# Designing a minibinder for a DUF4825 domain-containing protein from Bacillales

Target sequence: MRYLFVMVLLLSGCTSPPATPTQAPTNELLLYRNTLIGDNSQVLAIIYDLPEARNFLQLELYTTEPPYSAHLLYDEVTHPKIVSIANATWLFTLIPNVDSLQFTFDTQSYTLTREQLMSWYGKDVTASTNEADIQLLIDAYTADPNEVDALFETK

Starting binder sequence: EEEIFELYGDDGDTVFDAADAEVRQVDENTREYIKRIGDNPYIILEVTYDPDTDEYSQVARIFPENLDQ

Modelled complex:
Amino acid sequence: MRYLFVMVLLLSGCTSPPATPTQAPTNELLLYRNTLIGDNSQVLAIIYDLPEARNFLQLELYTTEPPYSAHLLYDEVTHPKIVSIANATWLFTLIPNVDSLQFTFDTQSYTLTREQLMSWYGKDVTASTNEADIQLLIDAYTADPNEVDALFETK
Amino acid sequence: EEEIFELYGDDGDTVFDAADAEVRQVDENTREYIKRIGDNPYIILEVTYDPDTDEYSQVARIFPENLDQ
């Protein structure tokens, strides 16, 4: 356990609950590496291990011809942009033949391509074989609201 | 009319066997193949024919509340 524990204290005059960090995926995610997008059973198993799985409603697979894409539909979540980034980073890492992912949370939708996301990180995150390093990168980039907003402004 | 559909276009394809699916004709060019548990669909394969290009396209919709979870 090498992570610094950061405790945010809110002082008098504020009743906001402390921020709860997004749960990190288990070390078993890399067991799903090289899942093909059309393998709906394995794709669902991945999604069930990712953030906001309890709000996941429906998977749509667009596999007529490359480039392949998928659409994940969720119920409403608190941080939809962050959830989109975290889920897309893992799905692109584990599923080599999907190039575009759309995430819908109730009425809001976010689309991320593999190229867009890897350009935003500034490196090919999907090449890593260390699950903890991938999660650290997600956490670092999603902690900065300016970085999050910048990703979805680059169309 | 095809009874077996590939769900992805690379190697090691997962197939959808339409022979045991309920058929719903949505319109002249669009058909749905529906598999259910009781009254609830757990997968719907939508196949669309484009008469201008003579090509088929497909979208698989999976409803996980009807699959073991």

All structures and binding changes described here are a computational model's predictions, not experimental observations.

Design 1. Could E6Q+V59I+A60P cost the starting binder some of its grip on the target? Result: Yes, the predicted grip loosens greatly. In the starting binder, Glu6 makes no lasting contact, while on the fourth strand Val59 rests against target Tyr62 and Ala60 shares a backbone hydrogen bond with target Leu61. Proline lacks a backbone NH and could break this pairing, but the variant cannot be placed reliably and no swap is tested alone.

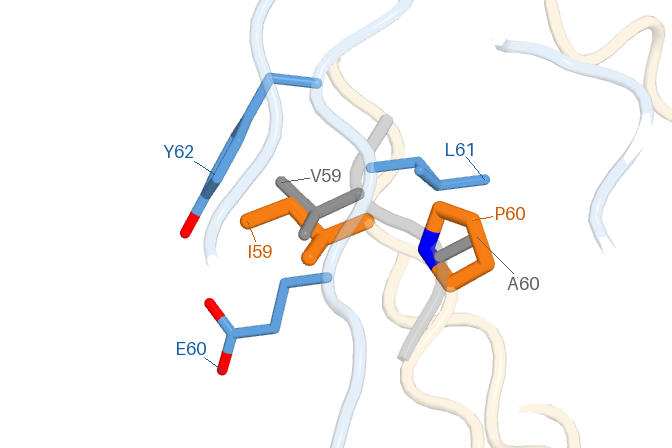
A60P and V59I beside target Glu60, Leu61 and Tyr62, with old side chains gray, new ones orange and target residues blue. Here and below, any dashes link polar atoms that lie close in one sampled model; the text goes by what most predictions agree on, which may be fewer bonds.

Design 2. Would E65R+N66R+L67H make the binder hold the target any differently from the starting design? Result: Yes, more strongly in the prediction. Within this binder loop, Arg65 gains a faint contact with target Tyr48, position 66 stays free, and His67 loses leucine's light touch on target Leu44. The binder also shifts, bringing its Tyr8 against target Ile37. No single swap can take the credit, and all three carry forward in the best design so far.

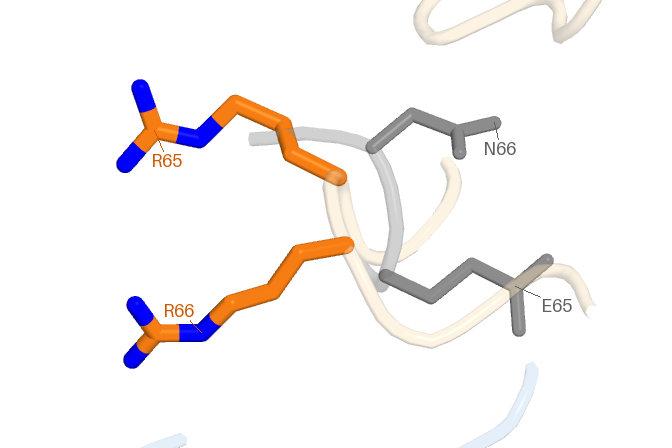
N66R and E65R, with the old binder overlaid on the new pose and no target residue near enough to draw.

Design 3. Is the Y56W variant worth synthesizing if the goal is tighter binding? Result: Probably not; predicted binding looks unchanged. Binder Tyr56, on the fourth strand, only grazes target Thr64, and tryptophan does the same. The larger ring apparently finds no extra surface to cover, and tyrosine stays.

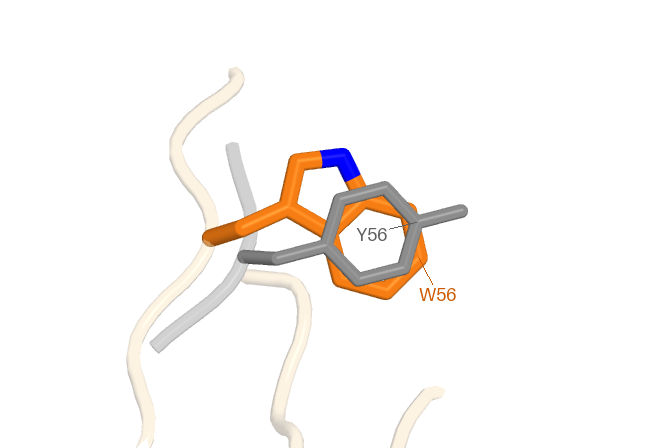
Y56W, with no target residue near enough to draw.

Design 4. Would Y8I make a stronger or a weaker candidate for binding the target? Result: Neither; it seems equivalent in the model. Binder Tyr8 lies in a loop against target Ile37 and Gly38, whereas isoleucine meets target Leu36 and Gly38. One nonpolar contact appears to replace another, suggesting that the ring is dispensable. The swap is not kept.

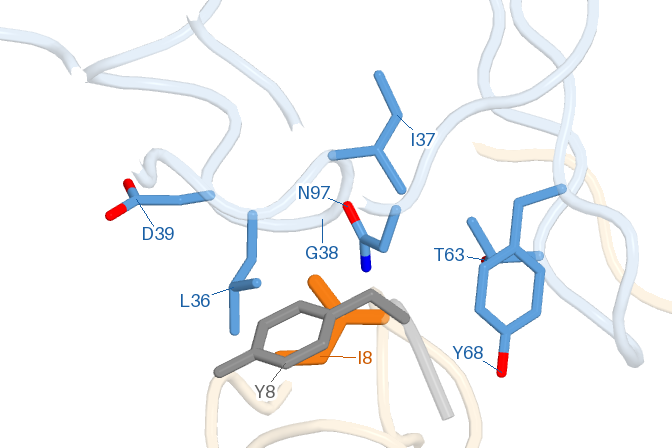
Y8I with nearby target residues, including Leu36, Ile37 and Gly38.

Design 5. Could G12N+R61Q+I62A cost the binder some of its grip? Result: Yes, the computed grip loosens sharply. Beforehand, binder Gly12 brushes target Leu36, binder Arg61 leans on target Glu60, and binder Ile62 nestles among target Asn40, Leu44, Leu59 and Leu61. Alanine would leave that largely hydrophobic pocket underfilled. This is a plausible cause, but the swaps come together and the model finds no dependable arrangement for the complex.

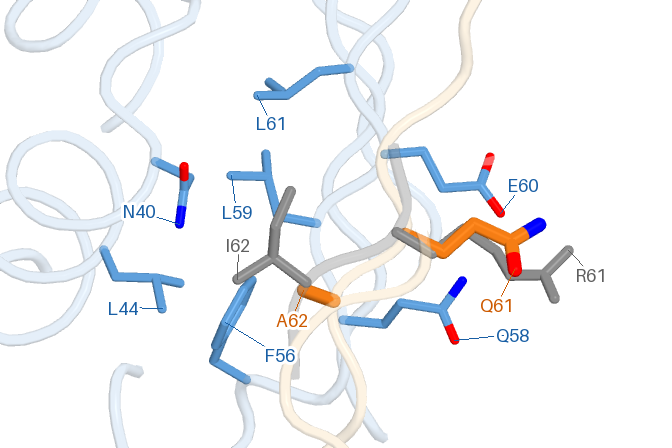
I62A and R61Q overlaid on the earlier pose, near target Asn40, Leu44, Leu59, Glu60 and Leu61.

Design 6. Would L7I+F63Q+P64V bind any differently from the best design so far? Result: Yes, it is predicted to bind more weakly. Binder position 7 loses its backbone hydrogen bond to target Thr63. Binder Gln63 still lies against target Gln58, and binder Val64 adds packing against target Tyr48 and a backbone bond with target Leu57. Those additions may not repay the loss of the loop bond, the aromatic ring or proline's rigidity.

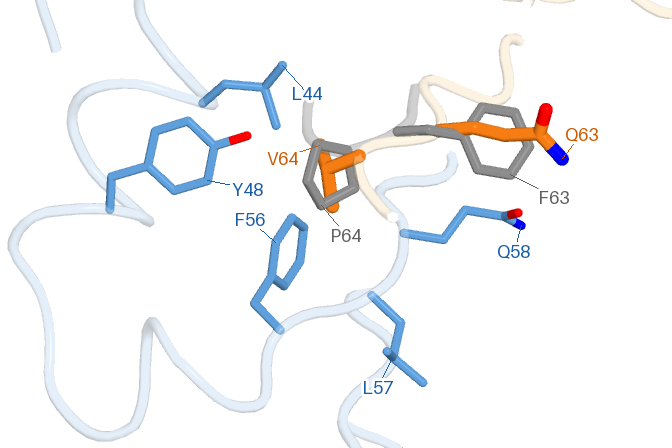
P64V and F63Q beside target Leu44, Tyr48, Phe56, Leu57 and Gln58.

Design 7. Is D10F+E55H+F63L worth synthesizing for tighter binding? Result: No, it is expected to bind worse. Binder Phe10 only skims target Leu36 and Gly38 through Asn40, and binder His55 skims target Thr64 and Glu65. Leucine at binder position 63 scarcely reaches target Gln58, where phenylalanine sits snugly. Binder Gln58 gains packing against target Thr64, but binder Tyr8 loses it against target Ile37. The missing ring is one possible cause.

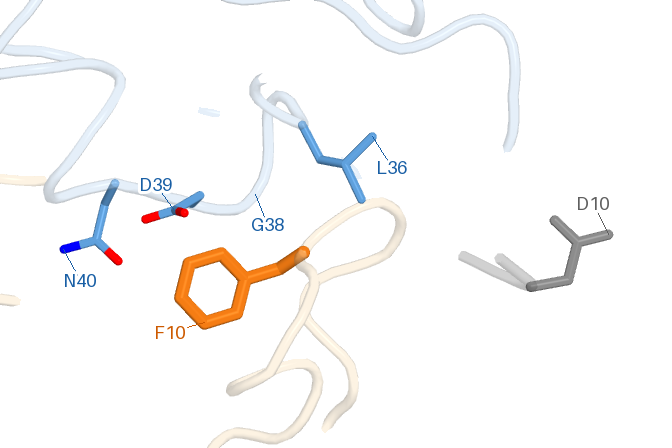
D10F near target Leu36, Gly38, Asp39 and Asn40, with the old binder overlaid on the new pose.

Design 8. Would Q58I make a stronger or a weaker candidate? Result: Weaker, the model suggests. Binder Gln58, on the fourth strand, hydrogen-bonds to target Thr63 through its side chain and to target Thr64 through its backbone. Isoleucine keeps only the backbone bond, having no polar side-chain group. Since this swap stands alone, the lost Thr63 bond is a likely explanation.

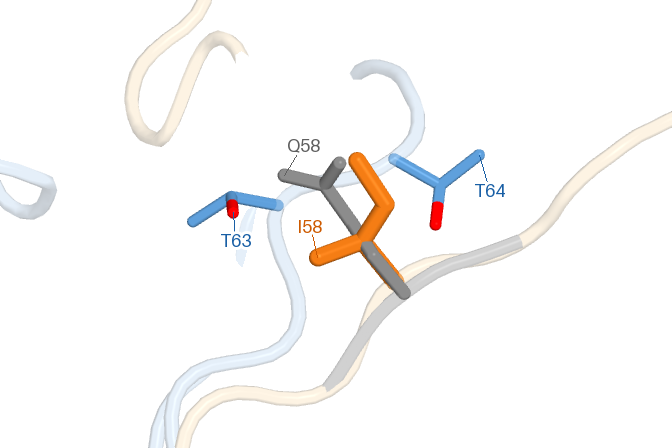
Q58I beside target Thr63 and Thr64.

Design 9. Could L7N+S57F+Q58R loosen the binder's hold? Result: Yes, the modelled hold weakens. Binder positions 7 and 58 both lose hydrogen bonds to target Thr63, although Arg58 adds one to the backbone of target Thr64. Binder Phe57 meets that threonine less closely than serine does, and binder Gly9 loses its backbone bond to target Tyr68. The cost may be spread over several of these changes.

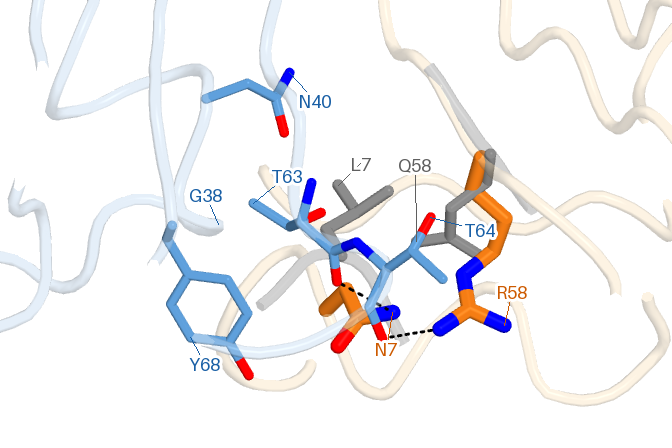
Q58R and L7N with target Gly38, Asn40, Thr63, Thr64 and Tyr68.

Design 10. Would I62M bind any differently from the best design so far? Result: Yes, more weakly, by prediction. Binder Met62 preserves the backbone pairing with target Leu59 and still sits against target Asn40, Leu59 and Leu61, but no longer Leu44. Binder Gly9 also loses its bond to target Tyr68. Hydrophobicity alone seems insufficient: branched isoleucine probably fits this pocket better than flexible methionine.

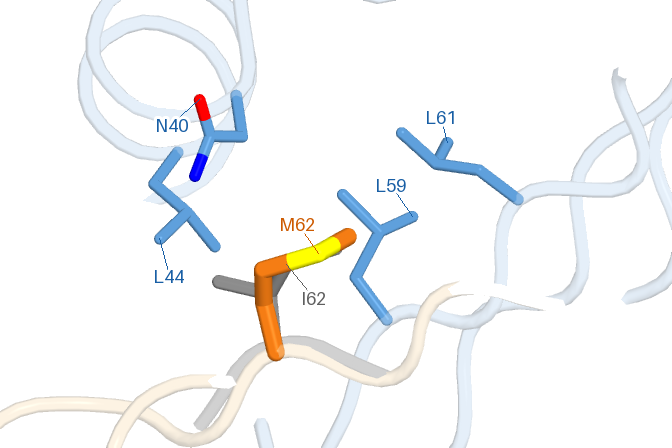
I62M among target Asn40, Leu44, Leu59 and Leu61.

Design 11. Is E55Q+S57R+Q58R worth making if tighter binding is the goal? Result: No, its computed binding is worse. Binder position 55 remains out of steady contact, and binder Arg57 gives up serine's close fit against target Thr64. Binder Arg58 again trades the bond to target Thr63 for one to the Thr64 backbone. Long side chains may suit this target loop poorly, though neither arginine is tested alone.

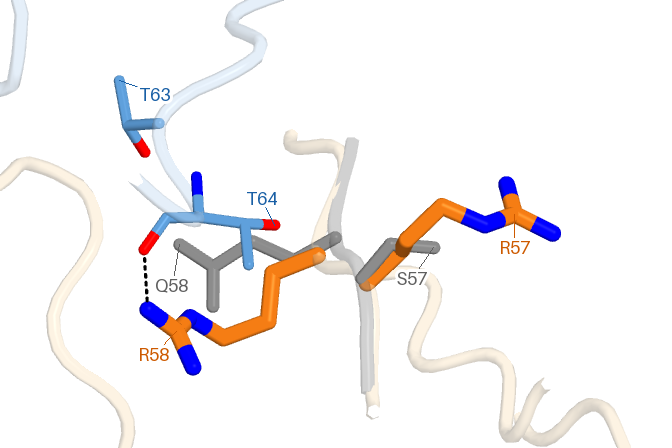
Q58R and S57R beside target Thr63 and Thr64, with the old binder overlaid on the new pose.

Design 12. Would Q58H make a stronger or a weaker candidate? Result: Stronger, the model suggests. Binder His58 keeps glutamine's hydrogen bonds to target Thr63 and Thr64 and also settles against Thr64. Its compact polar ring seems to add packing without sacrificing bonding. The gain comes even though binder Tyr8 leaves target Ile37 and binder Gly9 loses its bond to target Tyr68. This becomes the best design so far.

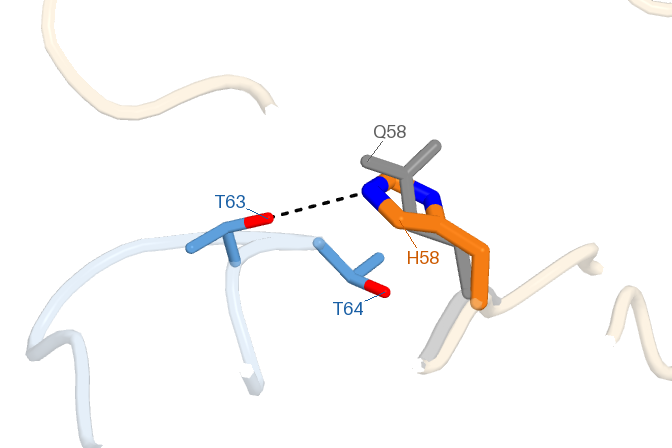
Q58H beside target Thr63 and Thr64.

Design 13. Could T14V cost the binder some of its grip? Result: No, the predicted grip stays about as before. Binder Thr14, in a loop, hydrogen-bonds to target Thr63. Valine lacks the hydroxyl and merely brushes target Gly38, Asn40, Leu61 and Thr63. However, binder Gly12 gains backbone bonds to target Thr63 and Tyr68, which may compensate. Threonine is retained.

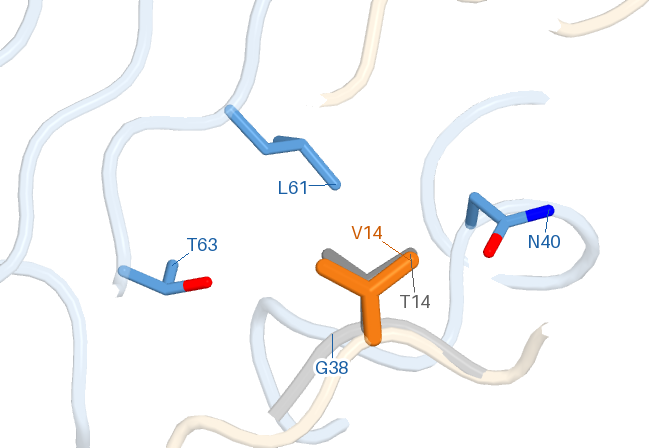
T14V near target Gly38, Asn40, Leu61 and Thr63, with the old binder overlaid on the new pose.

Design 14. Would D13A+V15D+I62L bind any differently from the best design so far? Result: Yes, more weakly in the model. Binder position 13 remains peripheral, binder Asp15 adds a backbone bond to target Asn40, and binder Leu62 keeps isoleucine's partners. Target Thr63 gains a bond from binder Gly12 but loses the one from binder His58. That loss, or leucine's different branching, could contribute.

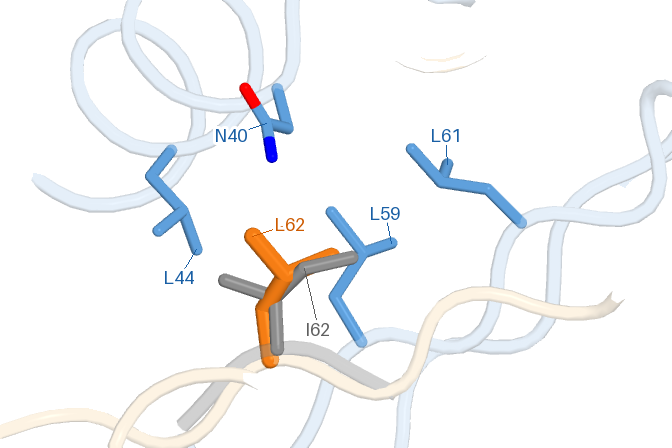
I62L among target Asn40, Leu44, Leu59 and Leu61.

Design 15. Is V59R worth synthesizing for tighter binding? Result: No, it is predicted to bind worse. Binder Arg59 rests against target Tyr62, as valine does, and adds a salt bridge with target Glu60, so the contacts do not explain the decline. Valine's preference for strands may be worth more than an exposed charge pair.

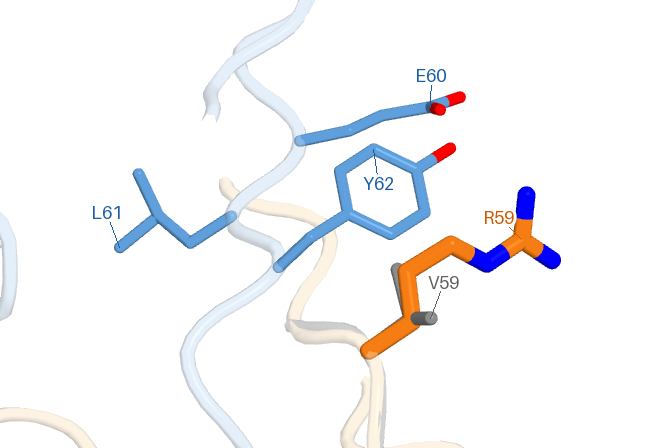
V59R beside target Glu60, Leu61 and Tyr62.

Design 16. Would F63G make a stronger or a weaker candidate? Result: Far weaker, according to the prediction. Binder Phe63 lies against target Gln58, whereas glycine only grazes target Leu57. The binder shifts, and its Pro64 loses its seat on target Phe56 and Leu57. Removing the ring and freeing the backbone probably unsettles this whole end of the strand.

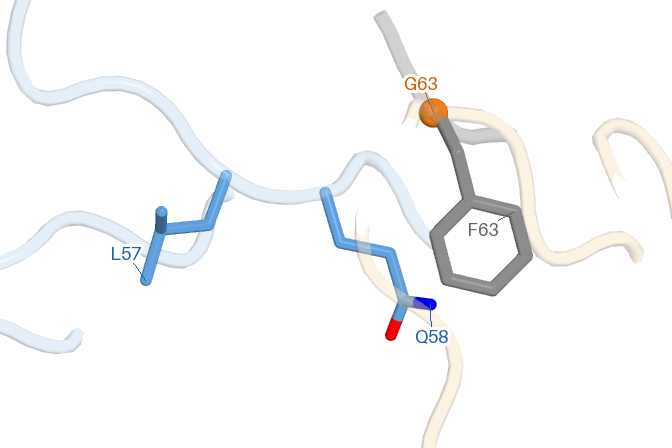
F63G beside target Leu57 and Gln58.

Design 17. Could I4W+I62L+H67L cost the binder some of its hold? Result: Yes, the computed hold loosens. Binder Trp4 finds no lasting partner, and binder Leu62 keeps the same pocket neighbors. Binder Leu67 gains packing against target Tyr48, and binder Arg66 forms a salt bridge with target Asp75. These contacts leave the decline unexplained, although the I62L shared with design 14 is a suspect.

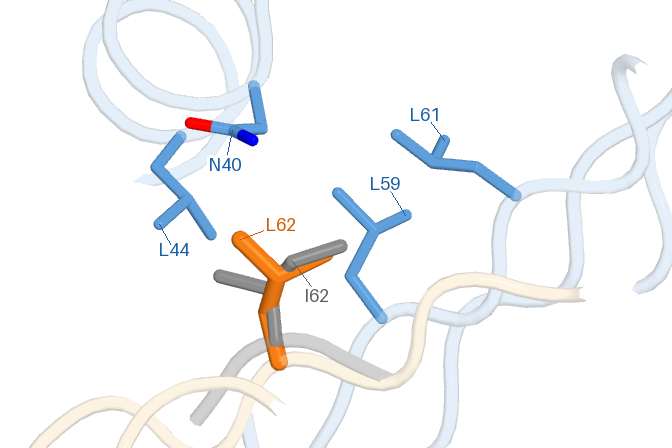
I62L with target Asn40, Leu44, Leu59 and Leu61.

Design 18. Would D13E+I43V+I62F bind any differently from the best design so far? Result: Yes, it is expected to bind more weakly. Binder positions 13, in a loop, and 43, on the third strand, lose their faint target contacts. Binder Phe62 keeps the backbone pairing but, like methionine, no longer fits against target Leu44. The ring may be a poor shape for the pocket, and an added bond from binder His58 to target Thr64 does not rescue the combination.

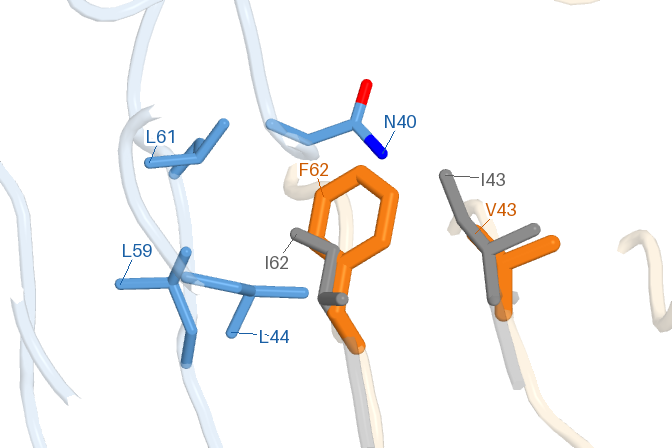
I62F and I43V with target Asn40, Leu44, Leu59 and Leu61.

The best design overall is design 12, which carries Q58H+E65R+N66R+L67H. It is predicted to bind far better than the starting binder, and its interface is modelled with confidence.

Final binder sequence: EEEIFELYGDDGDTVFDAADAEVRQVDENTREYIKRIGDNPYIILEVTYDPDTDEYSHVARIFPRRHDQ

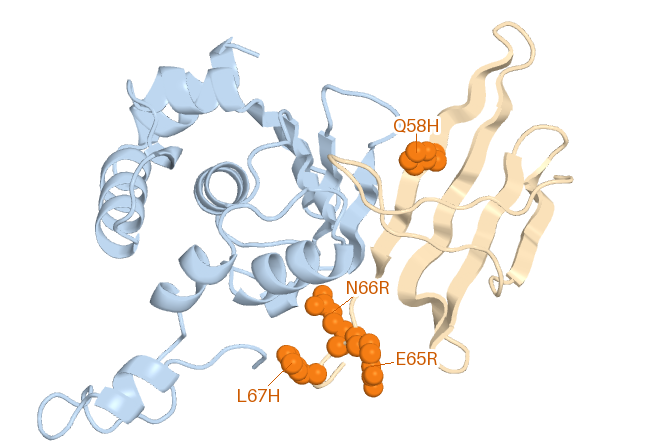
The final complex, with the target pale blue, the binder pale orange and side chains that differ from the start as orange spheres.

The predictions favor a binder strand running along the target's Leu57 to Tyr62 strand, with binder Ala60 and Ile62 making backbone bonds to target Leu61 and Leu59, respectively. Binder position 62 does best with isoleucine in the leucine-lined pocket, position 63 with phenylalanine against target Gln58, and position 59 with valine against target Tyr62. Binder position 58 favors a polar side chain that bonds to target Thr63, especially histidine, which also lies against target Thr64.

Around this core, the favored binder keeps a small Ser57 beside target Thr64 and Pro64 against target Tyr48, Phe56 and Leu57. Binder Arg65, Arg66 and His67 are supported only as a group, while binder positions 8, 14 and 56 tolerate the swaps tried.

In the binder, the predictions argue against glycine at 63, methionine at 62, arginine at 59 and isoleucine at 58. Combined swaps also cast doubt on proline at 60, bulky residues at 57, arginine at 58 and the other replacements tried at 62 and 63. An extra salt bridge or hydrogen bond does not by itself ensure better predicted binding; preserving the fit of the paired strand appears to matter more.